# Mutating a minibinder against an exonuclease VII large subunit domain

The target was the exonuclease VII large subunit C-terminal domain-containing protein from an Actinomycetota bacterium.

Target sequence: MSGSARRLAPLAASVVNQALTRTATAQQRLVVATRTHVSRATARLDSAENHVRLLDPVHTLARGWSITRNGKGNVVRSVADTSPGDALVTTVADGTIRSTVQGTNP

Starting binder sequence: SIREIMIEEIEELLEVLRENIKLFKKDLRKLKKAFREYIREAKKPDSGEDEETFEAIVKLFEDAIKEIEDRIEYWEEELAMYEAELEALL

The predicted pose of the binder on its target:
């Protein structure tokens, strides 16, 4: 009579399930570790390149801001640098924009 | 430097890969041992294991062993790739 809790099939199935669970856990750790190290390497490389970009005016434009110069080529930094009728050249990432000062509001 | 950053990250990843592949192999060895023990016990005259149950458990073991073997193969290929990348940087 083999009605005890020692039946072979349930014990064998438990061993198999435990092995599959440990394998799935270790698999997930490896996926996370790979993503983590790729992300860390990417961030560290971007930081190194960002330092170079901050020192290079072309890279500054690539960050999506602009530089405006007057007809003498001097950078316009305030309203006081302009007068109505002045020609302005604004440089953006993909070209230049020419404009004329219509007026100023300090 | 770029080279130093890549070397450091690859070395850390290699350590994690090696450690976890070792765990996969340990689990595989234990599972194969348990499979042999199951077969031995189930074939004893007084085991009470019927044919349908025996075949189902054998399939469970075989499928699990294959899955773990496939995982080891996958991650050993990844390990070899990263080892080659490290060698190219050194």
């Amino acid at each position: 009579m083999s009605g005890s809790a020692r039946r072979l099939a349930p014990l064998a199935a438990s061993v198999v399930n435990q092995a599959l669970t440990r394998t799935a856990t270790a698999q997930q750790r490896l996926v996370v570790a790979t993503r983590t190290h790729v992300s860390r390497a990417t961030a560290r490389l971007d930081s190194a390149e960002n330092h170079v970009r901050l020192l290079d005016p072309v890279h500054t434009l690539a960050r999506g801001w602009s530089i405006t110069r007057n007809g003498k080529g001097n950078v316009v930094r305030s309203v006081a640098d302009t007068s109505p009728g002045d020609a302005l050249v604004t440089t953006v990432a993909d070209g230049t924009i020419r404009s004329t000062v219509q007026g100023t509001n300090p | 430097s770029i080279r130093e950053i890549m070397i450091e990250e690859i070395e850390e990843l290699l350590e994690v890969l090696r450690e976890n592949i070792k765990l996969f192999k340990k689990d595989l060895r234990k599972l194969k041992k348990a499979f042999r023990e199951y077969i031995r016990e189930a074939k004893k005259p007084d085991s009470g294991e019927d044919e349908e149950t025996f075949e189902a458990i054998v399939k469970l073991f075989e499928d699990a062993i294959k899955e773990i073997e496939d995982r080891i193969e996958y991650w050993e290929e990844e390990l070899a790739m990263y080892e080659a990348e490290l060698e190219a940087l050194l």

All structures and binding effects described here are computed predictions, not laboratory measurements.

## Asparagine 20 to glutamine

Consider first the binder's asparagine 20 to glutamine, which tended to leave predicted binding alone. Both amides lay against the target's Leu30, so the extra methylene found no new partner. Farther away, the binder's Leu60 lost touch with the target's Ala13. The starting design remained the parent, the sequence on which the next variant was built.

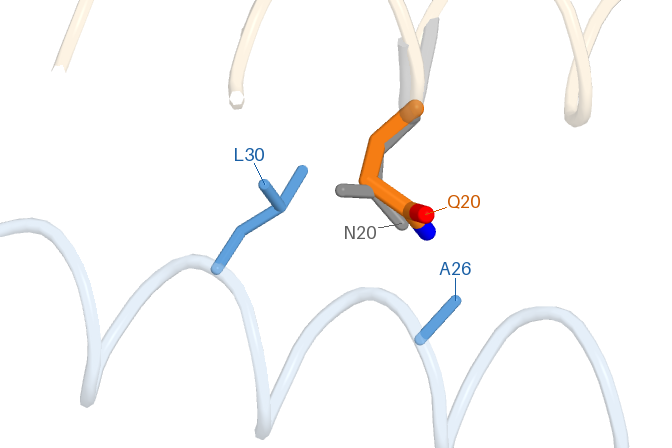
Asparagine 20 to glutamine near the target's Ala26 and Leu30, with the old binder overlaid on the new pose, the old side chain gray, the new one orange and target residues blue. Throughout, dashed lines are the polar contacts of just the one model drawn; only those that persist from model to model count as bonds in the text.

## Arginine 71 to tyrosine

With arginine 71 to tyrosine, predicted binding improved. In the binder's second helix, Arg71 had rested on the target's Gln27. Tyrosine kept that contact and extended to the target's Thr23, which the binder's Asp27 now touched too. A flat, fairly rigid ring probably covered this uncharged patch better than a flexible, charged chain. This variant became the parent.

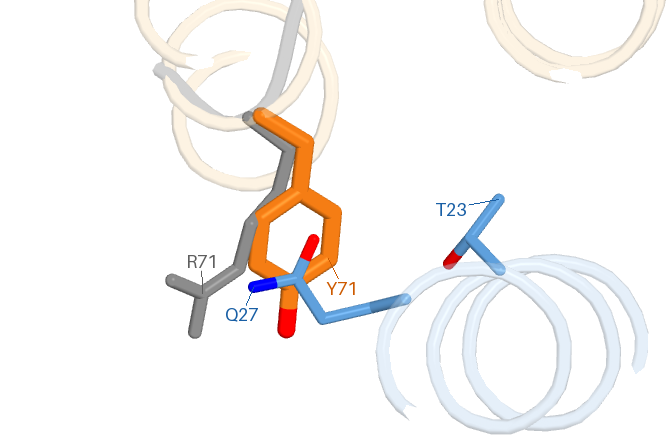
Arginine 71 to tyrosine beside the target's Thr23 and Gln27, with the old binder overlaid on the new pose.

## Glutamate 49 to tyrosine and leucine 89 to glutamine

The complex bearing glutamate 49 to tyrosine and leucine 89 to glutamine was predicted to be about as tight as the parent's. Glu49, in the binder's loop, had grazed the target's Ala5, Leu8 and Ala9, whereas tyrosine held no lasting contact. Neither did either residue at position 89.

The pose shifted, bringing the binder's Trp75 and Tyr82 onto the target's Thr34 but breaking the salt bridges from the binder's Glu8 and Glu12 to the target's Arg44 and Arg40. Gains and losses may have cancelled, and the parent was kept.

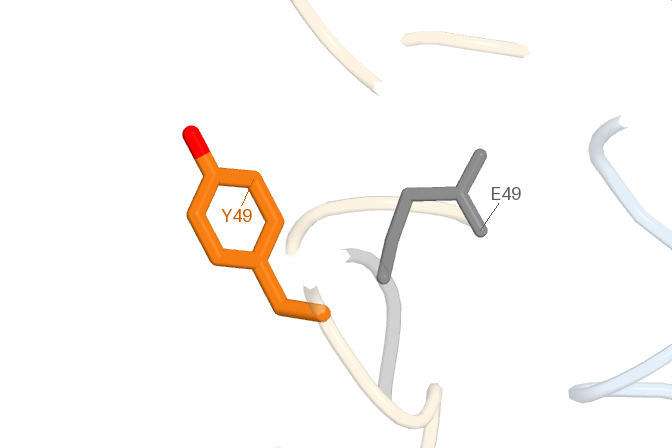
Glutamate 49 to tyrosine, with the old binder overlaid on the new pose and no target residue near enough to draw.

## Glutamate 12 to alanine and leucine 23 to methionine

Predicted binding after glutamate 12 to alanine and leucine 23 to methionine was essentially the same. The binder's Glu12 had leaned on the target's His37 and paired with its Arg40. Alanine only brushed His37, and the binder's Glu9 also lost its bridge to Arg40. Neither leucine nor methionine at position 23 engaged the target steadily. The Arg40 bridges therefore seemed dispensable, perhaps because water competes well for exposed charges. Neither mutation was retained.

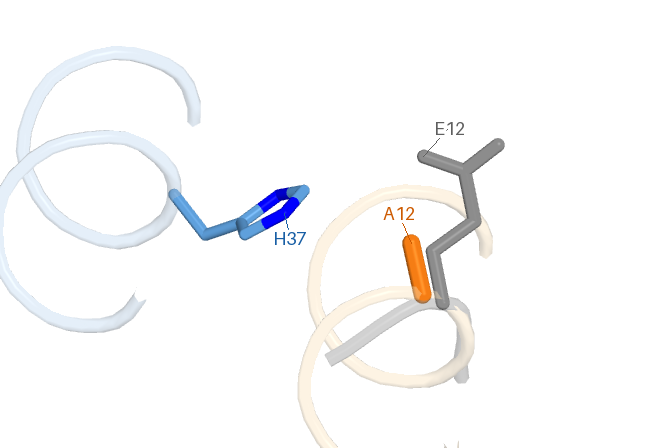
Glutamate 12 to alanine beside the target's His37, with the old binder overlaid on the new pose.

## Leucine 23 to phenylalanine and tyrosine 82 to asparagine

The calculation for leucine 23 to phenylalanine together with tyrosine 82 to asparagine gave tighter binding. From the binder's first helix, Phe23 reached the target's Arg22 and Ala26, where leucine had made no stable contact. An aromatic face can lie along an arginine side chain and cover an alanine methyl.

In the binder's second helix, Asn82 gave up tyrosine's faint contact with the target's Thr34, and Trp75 now met that threonine. The new ring offers a plausible explanation, but neither mutation was tested alone. Both passed into the new parent.

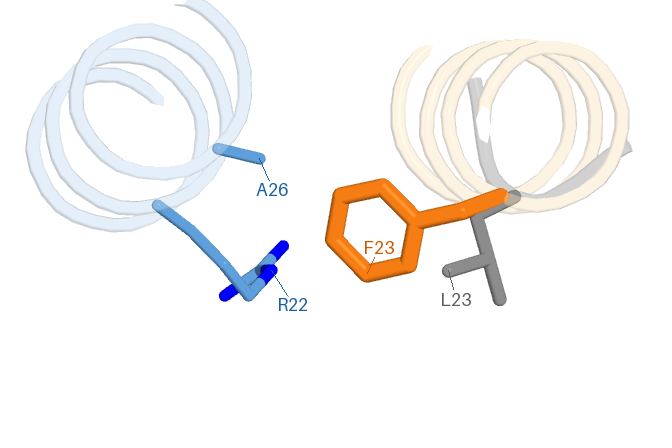
Leucine 23 to phenylalanine against the target's Arg22 and Ala26, with the old binder overlaid on the new pose.

## Isoleucine 57 to methionine

The binder with isoleucine 57 to methionine roughly matched the parent in predicted binding. Isoleucine had touched the target's Ala9, and the longer methionine spread to Ala12 and Ala13 as well. The cost of ordering a flexible side chain may have offset the wider coverage. Ile57 stayed.

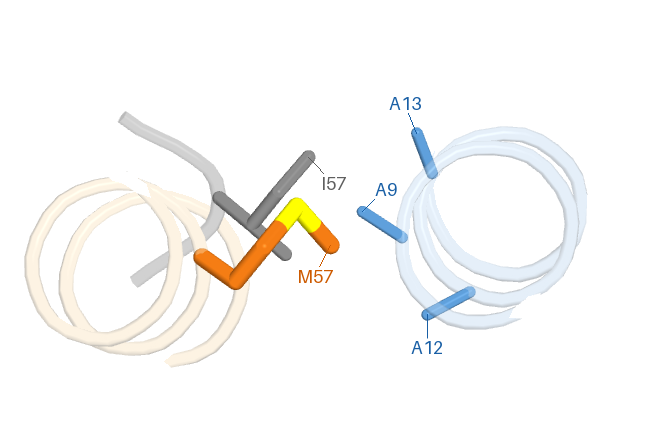
Isoleucine 57 to methionine alongside the target's Ala9, Ala12 and Ala13.

## Asparagine 20 to leucine

Consider asparagine 20 to leucine, which tended to worsen predicted binding. Leucine met the target's Leu30 just as asparagine had, and the binder's Leu17 joined it there. However, the binder's Leu13 and Trp75 both left the target's Thr34, and its Asp27 left the target's Thr23. Since glutamine had been tolerated, leucine's branched, nonpolar shape may have disturbed the surrounding fit. The parent kept Asn20.

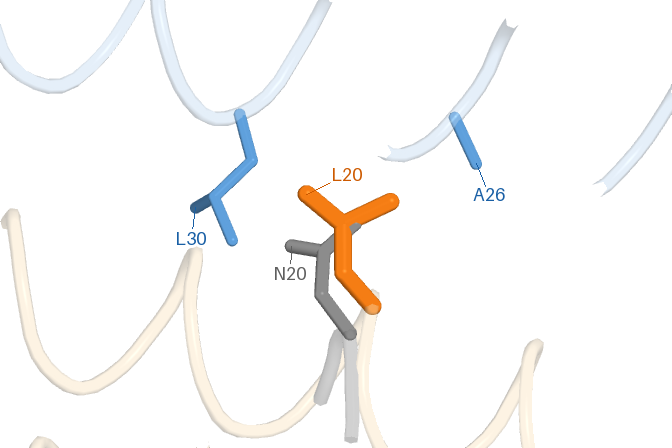
Asparagine 20 to leucine near the target's Ala26 and Leu30.

## Tryptophan 75 to alanine

With tryptophan 75 to alanine, predicted binding worsened sharply. The binder's tryptophan had spanned the target's Gln27, Leu30, Val31 and Thr34 and formed a hydrogen bond to Gln27. Alanine maintained none of this, and the binder's Glu9 also lost a backbone hydrogen bond with the target's His37. An indole combines a broad nonpolar surface with a hydrogen-bond donor, which apparently suited this mixed stretch of helix. Trp75 was kept.

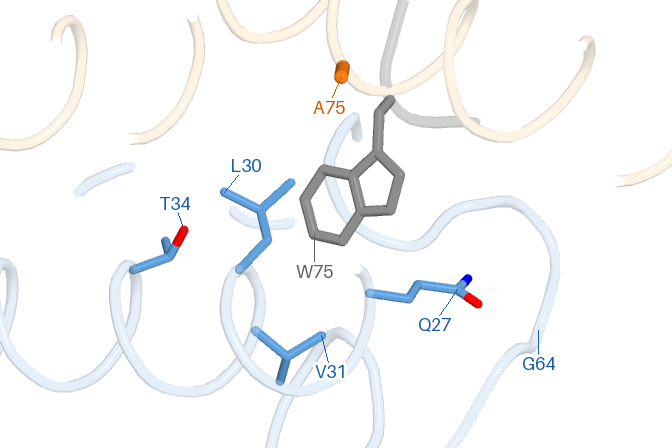
Tryptophan 75 to alanine, shown with the target's Gln27, Leu30, Val31, Thr34 and Gly64.

## Alanine 34 to serine

The complex bearing alanine 34 to serine was likely no different from the parent's in predicted strength. Both small binder residues only skimmed the target's Val15, so the added hydroxyl probably had little to gain or disrupt. The mutation was not carried forward.

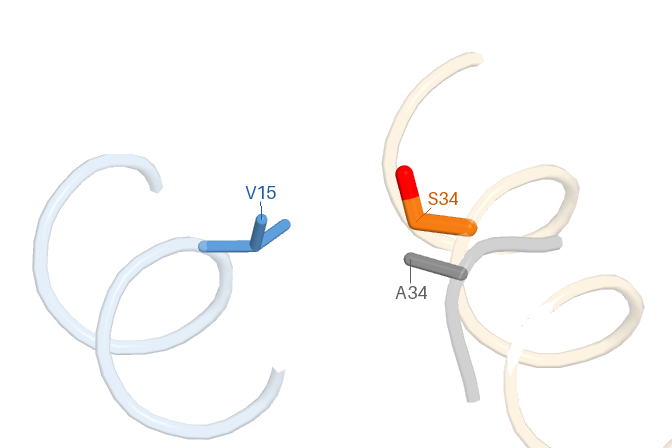
Alanine 34 to serine near the target's Val15.

## Leucine 31 to glutamate and asparagine 82 to aspartate

Predicted binding after leucine 31 to glutamate and asparagine 82 to aspartate was much weaker, and the variant could not be placed reliably on the target. In the parent, Leu31 had nestled against the target's Val16 and Ala19, while Asn82 had no regular partner. A carboxylate on that nonpolar surface would shed water without finding a countercharge, making Glu31 the likelier cause, although the pair was never separated. Both were discarded.

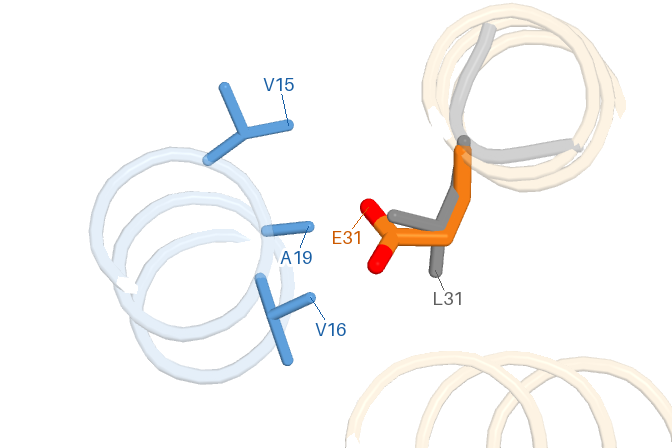
Leucine 31 to glutamate near the target's Val15, Val16 and Ala19, with the variant overlaid on the parent's pose.

## Glutamate 49 to isoleucine

The calculation for glutamate 49 to isoleucine gave far weaker binding. Isoleucine settled on the target's Leu8, replacing glutamate's glancing contacts with Ala5, Leu8 and Ala9. These contacts do not explain the drop. A beta-branched residue may have strained the binder's loop in a way that the earlier tyrosine did not. Glu49 remained.

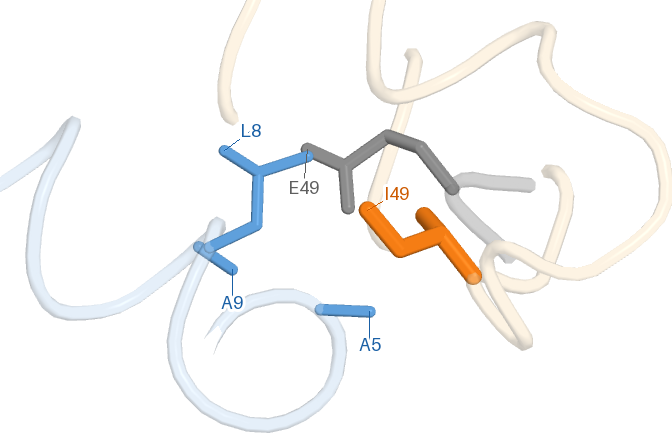
Glutamate 49 to isoleucine near the target's Ala5, Leu8 and Ala9.

## Leucine 17 to arginine and phenylalanine 24 to leucine

The binder with leucine 17 to arginine and phenylalanine 24 to leucine was predicted to perform about as well as the parent. Leu17 had only brushed the target's Leu30 and Thr34, whereas arginine lay against the former and hydrogen-bonded to the latter. The smaller Leu24 kept the target's Thr23 and Ala26 but lost Gln27 and Leu30, which phenylalanine had reached. One mutation may have compensated for the other, and neither was adopted.

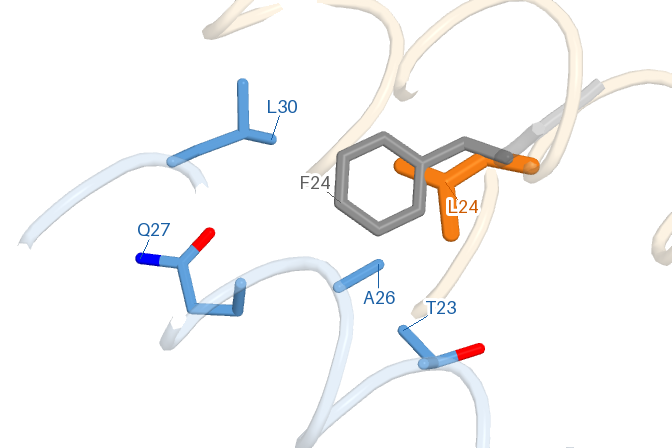
Phenylalanine 24 to leucine, shown with the target's Thr23, Ala26, Gln27 and Leu30.

## Tyrosine 74 to lysine

Consider tyrosine 74 to lysine, which tended to weaken predicted binding. The binder's Tyr74 had no consistent target contact, and lysine merely grazed the target's Gln27. Other contacts rearranged: among the losses, the binder's Leu13, Asn20 and Phe23 parted from the target's Thr34, Leu30 and Ala26, respectively. The effect may thus have been indirect, with tyrosine helping to support the interface. The parent was unchanged.

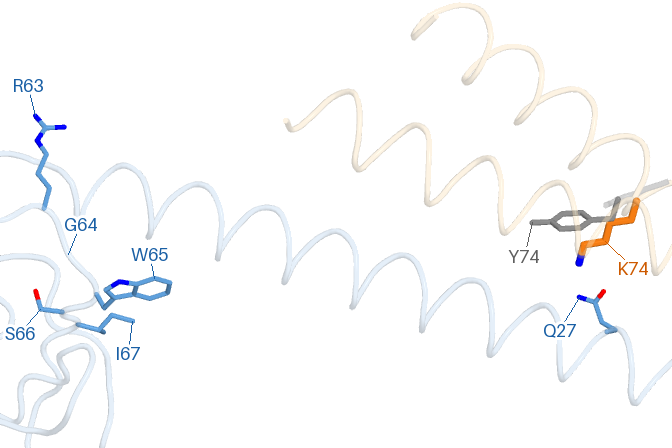
Tyrosine 74 to lysine, shown with the target's Gln27 and its segment from Arg63 to Ile67.

## Aspartate 70 to glutamate

With aspartate 70 to glutamate, predicted binding held. Neither acid made a persistent contact from the binder's second helix, so lengthening the side chain at the same charge presumably changed little for the target. Asp70 stayed.

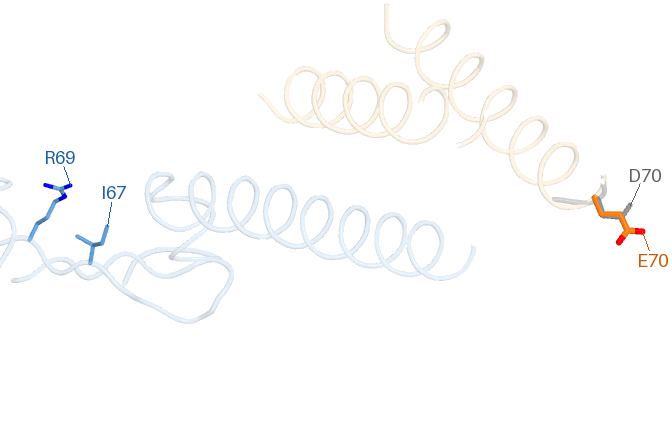
Aspartate 70 to glutamate, shown with the target's Ile67 and Arg69.

## Methionine 6 to leucine and alanine 34 to valine

The complex bearing methionine 6 to leucine and alanine 34 to valine was predicted to be looser than the parent's. Leu6, like methionine, scarcely reached the target's Leu45, while Val34 made firmer contact with the target's Val15 than alanine had. The contacts give no clear reason for the decline. Valine suits helices less well than alanine, but the blame could not be assigned, and both mutations were dropped.

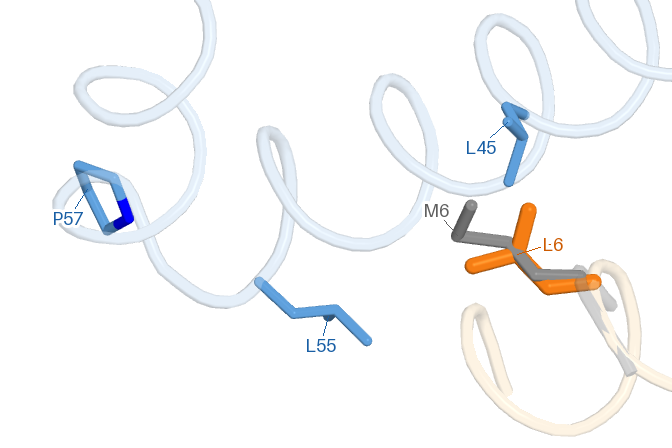
Methionine 6 to leucine, shown with the target's Leu45, Leu55 and Pro57.

## Glutamate 49 to proline and tyrosine 74 to isoleucine

Predicted binding after glutamate 49 to proline and tyrosine 74 to isoleucine was weaker. Proline lost the binder loop's light contacts with the target. Ile74 gained contacts that tyrosine had lacked, with the target's Trp65 and Ile67, but the binder's Phe23 and Phe24 slipped off the target's Ala26 and Gln27, respectively. A stiffened loop or a disturbed fit along the target's helix could have been responsible. Neither mutation was kept.

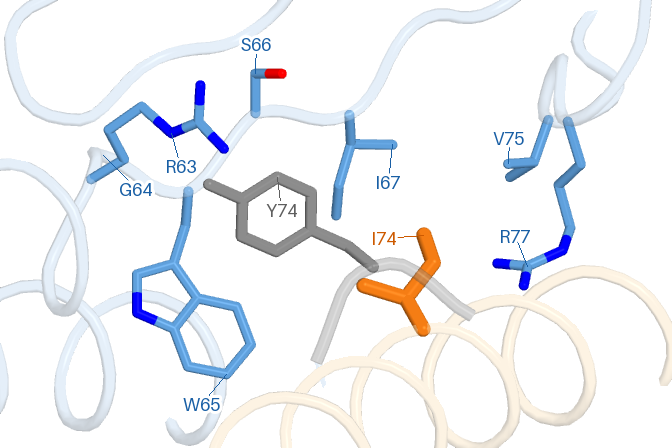
Tyrosine 74 to isoleucine, shown with the target's segment from Arg63 to Ile67 and its Val75 and Arg77.

## Methionine 6 to serine

The calculation for methionine 6 to serine gave weaker binding. Serine traded methionine's slight contact with the target's Leu45 for a hydrogen bond to its Arg44, and the pose moved. The binder's Ile5 left the target's Leu45, its Glu8 lost the bridge to Arg44, and its Glu9 lost the backbone hydrogen bond with His37. The new bond apparently did not repay that disruption, so Met6 remained.

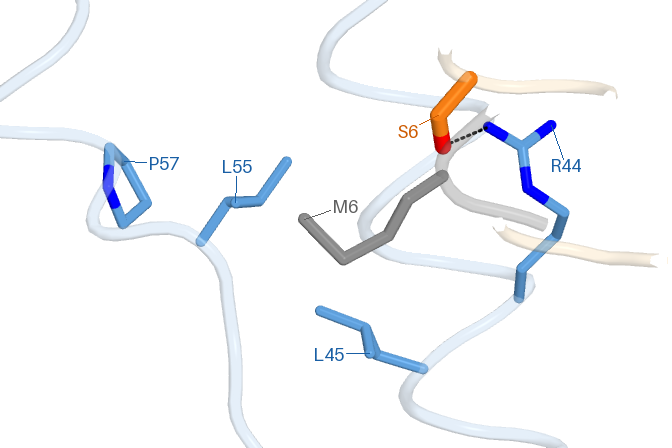
Methionine 6 to serine, shown with the target's Arg44, Leu45, Leu55 and Pro57.

## Aspartate 27 to glutamate

The binder with aspartate 27 to glutamate was predicted to outbind the parent. Aspartate had already formed a salt bridge with the target's Arg22 and touched its Thr23. Glutamate preserved both and also lay along the arginine side chain. The binder's Phe23 gained contact with the target's Thr23, and its Tyr71 with the target's Ala24.

The extra methylene probably allowed a snugger fit, and glutamate also favors helices more than aspartate does. Although the binder's Lys30 now sat near the like-charged target Arg22, this variant became the parent.

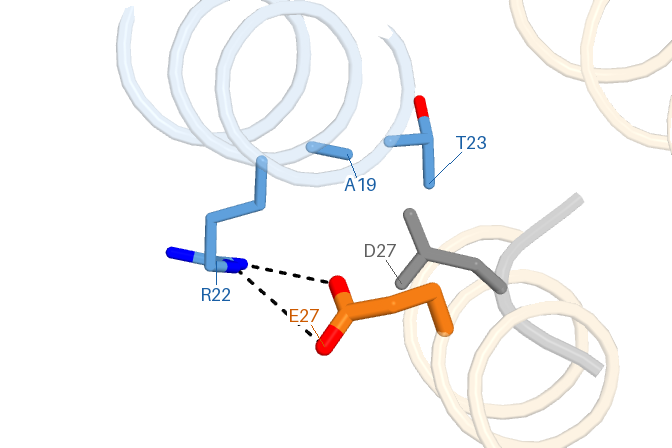
Aspartate 27 to glutamate beside the target's Ala19, Arg22 and Thr23.

## Lysine 66 to glutamate and tyrosine 71 to arginine

Consider lysine 66 to glutamate with tyrosine 71 to arginine, which tended to worsen predicted binding. The binder's position 66 had no settled contact before or after. Arg71 retained the target's Gln27 but gave up Thr23 and Ala24, which tyrosine had covered. This mirrored the earlier gain from tyrosine alone, pointing to the lost ring, though a contribution from Glu66 could not be excluded. The parent was kept.

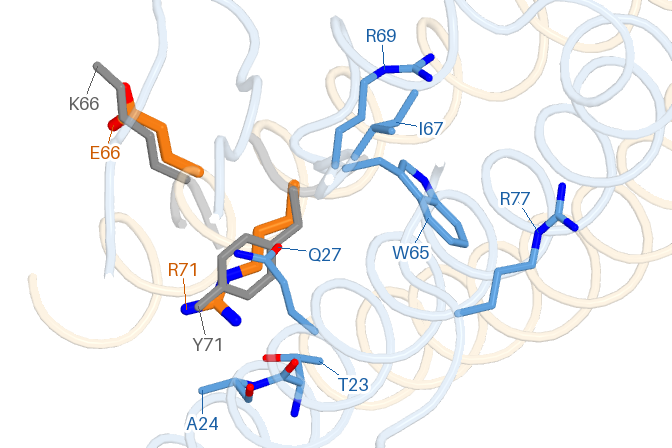
Tyrosine 71 to arginine and lysine 66 to glutamate, shown with the target's Thr23, Ala24, Gln27, Trp65, Ile67, Arg69 and Arg77.

## The resulting design

The best design carried leucine 23 to phenylalanine, aspartate 27 to glutamate, arginine 71 to tyrosine and tyrosine 82 to asparagine. It was predicted to bind far better than the starting binder, with a confidently modelled interface.

Final binder sequence: SIREIMIEEIEELLEVLRENIKFFKKELRKLKKAFREYIREAKKPDSGEDEETFEAIVKLFEDAIKEIEDYIEYWEEELAMNEAELEALL

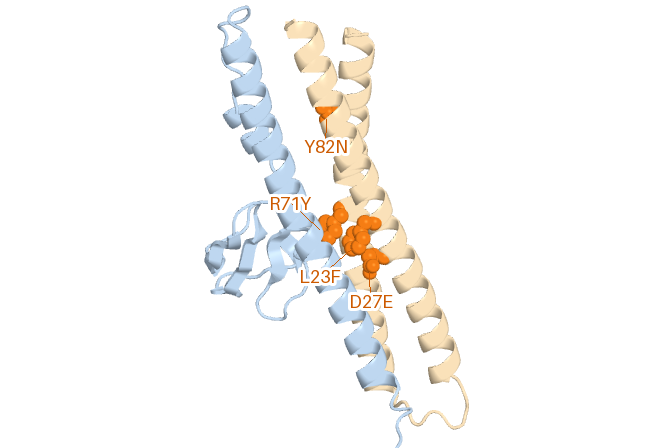
The whole final complex, with the target pale blue, the binder pale orange and side chains that differ from the start as orange spheres.

## What this target wants from a binder

The predictions favored close coverage of the target's helix from Arg22 to Thr34, largely by aromatic side chains. The binder's Trp75 supplied broad packing and a hydrogen bond to the target's Gln27, Tyr71 covered the target's Thr23, Ala24 and Gln27, and Phe23 and Phe24 lay alongside. Opposite the target's Arg22, glutamate was preferred to aspartate at binder position 27.

The target's nonpolar stretch from Leu8 to Leu20 was met by hydrophobic binder residues, including Leu31, Tyr38, Ile57 and Phe61. At the other end, the binder's Ile2, Ile5 and Met6 gathered around the target's Leu45, and its Glu8, Glu9 and Glu12 paired with the target's Arg40 and Arg44, although the Arg40 bridges appeared expendable.

In the binder, the predictions argued against alanine at position 75, isoleucine at 49, leucine at 20, serine at 6 and lysine at 74, and probably against a negative charge at 31. Added contacts alone were a poor guide: the favored variants extended the packing around the target's Arg22 and Thr23 while leaving the rest of the interface largely intact.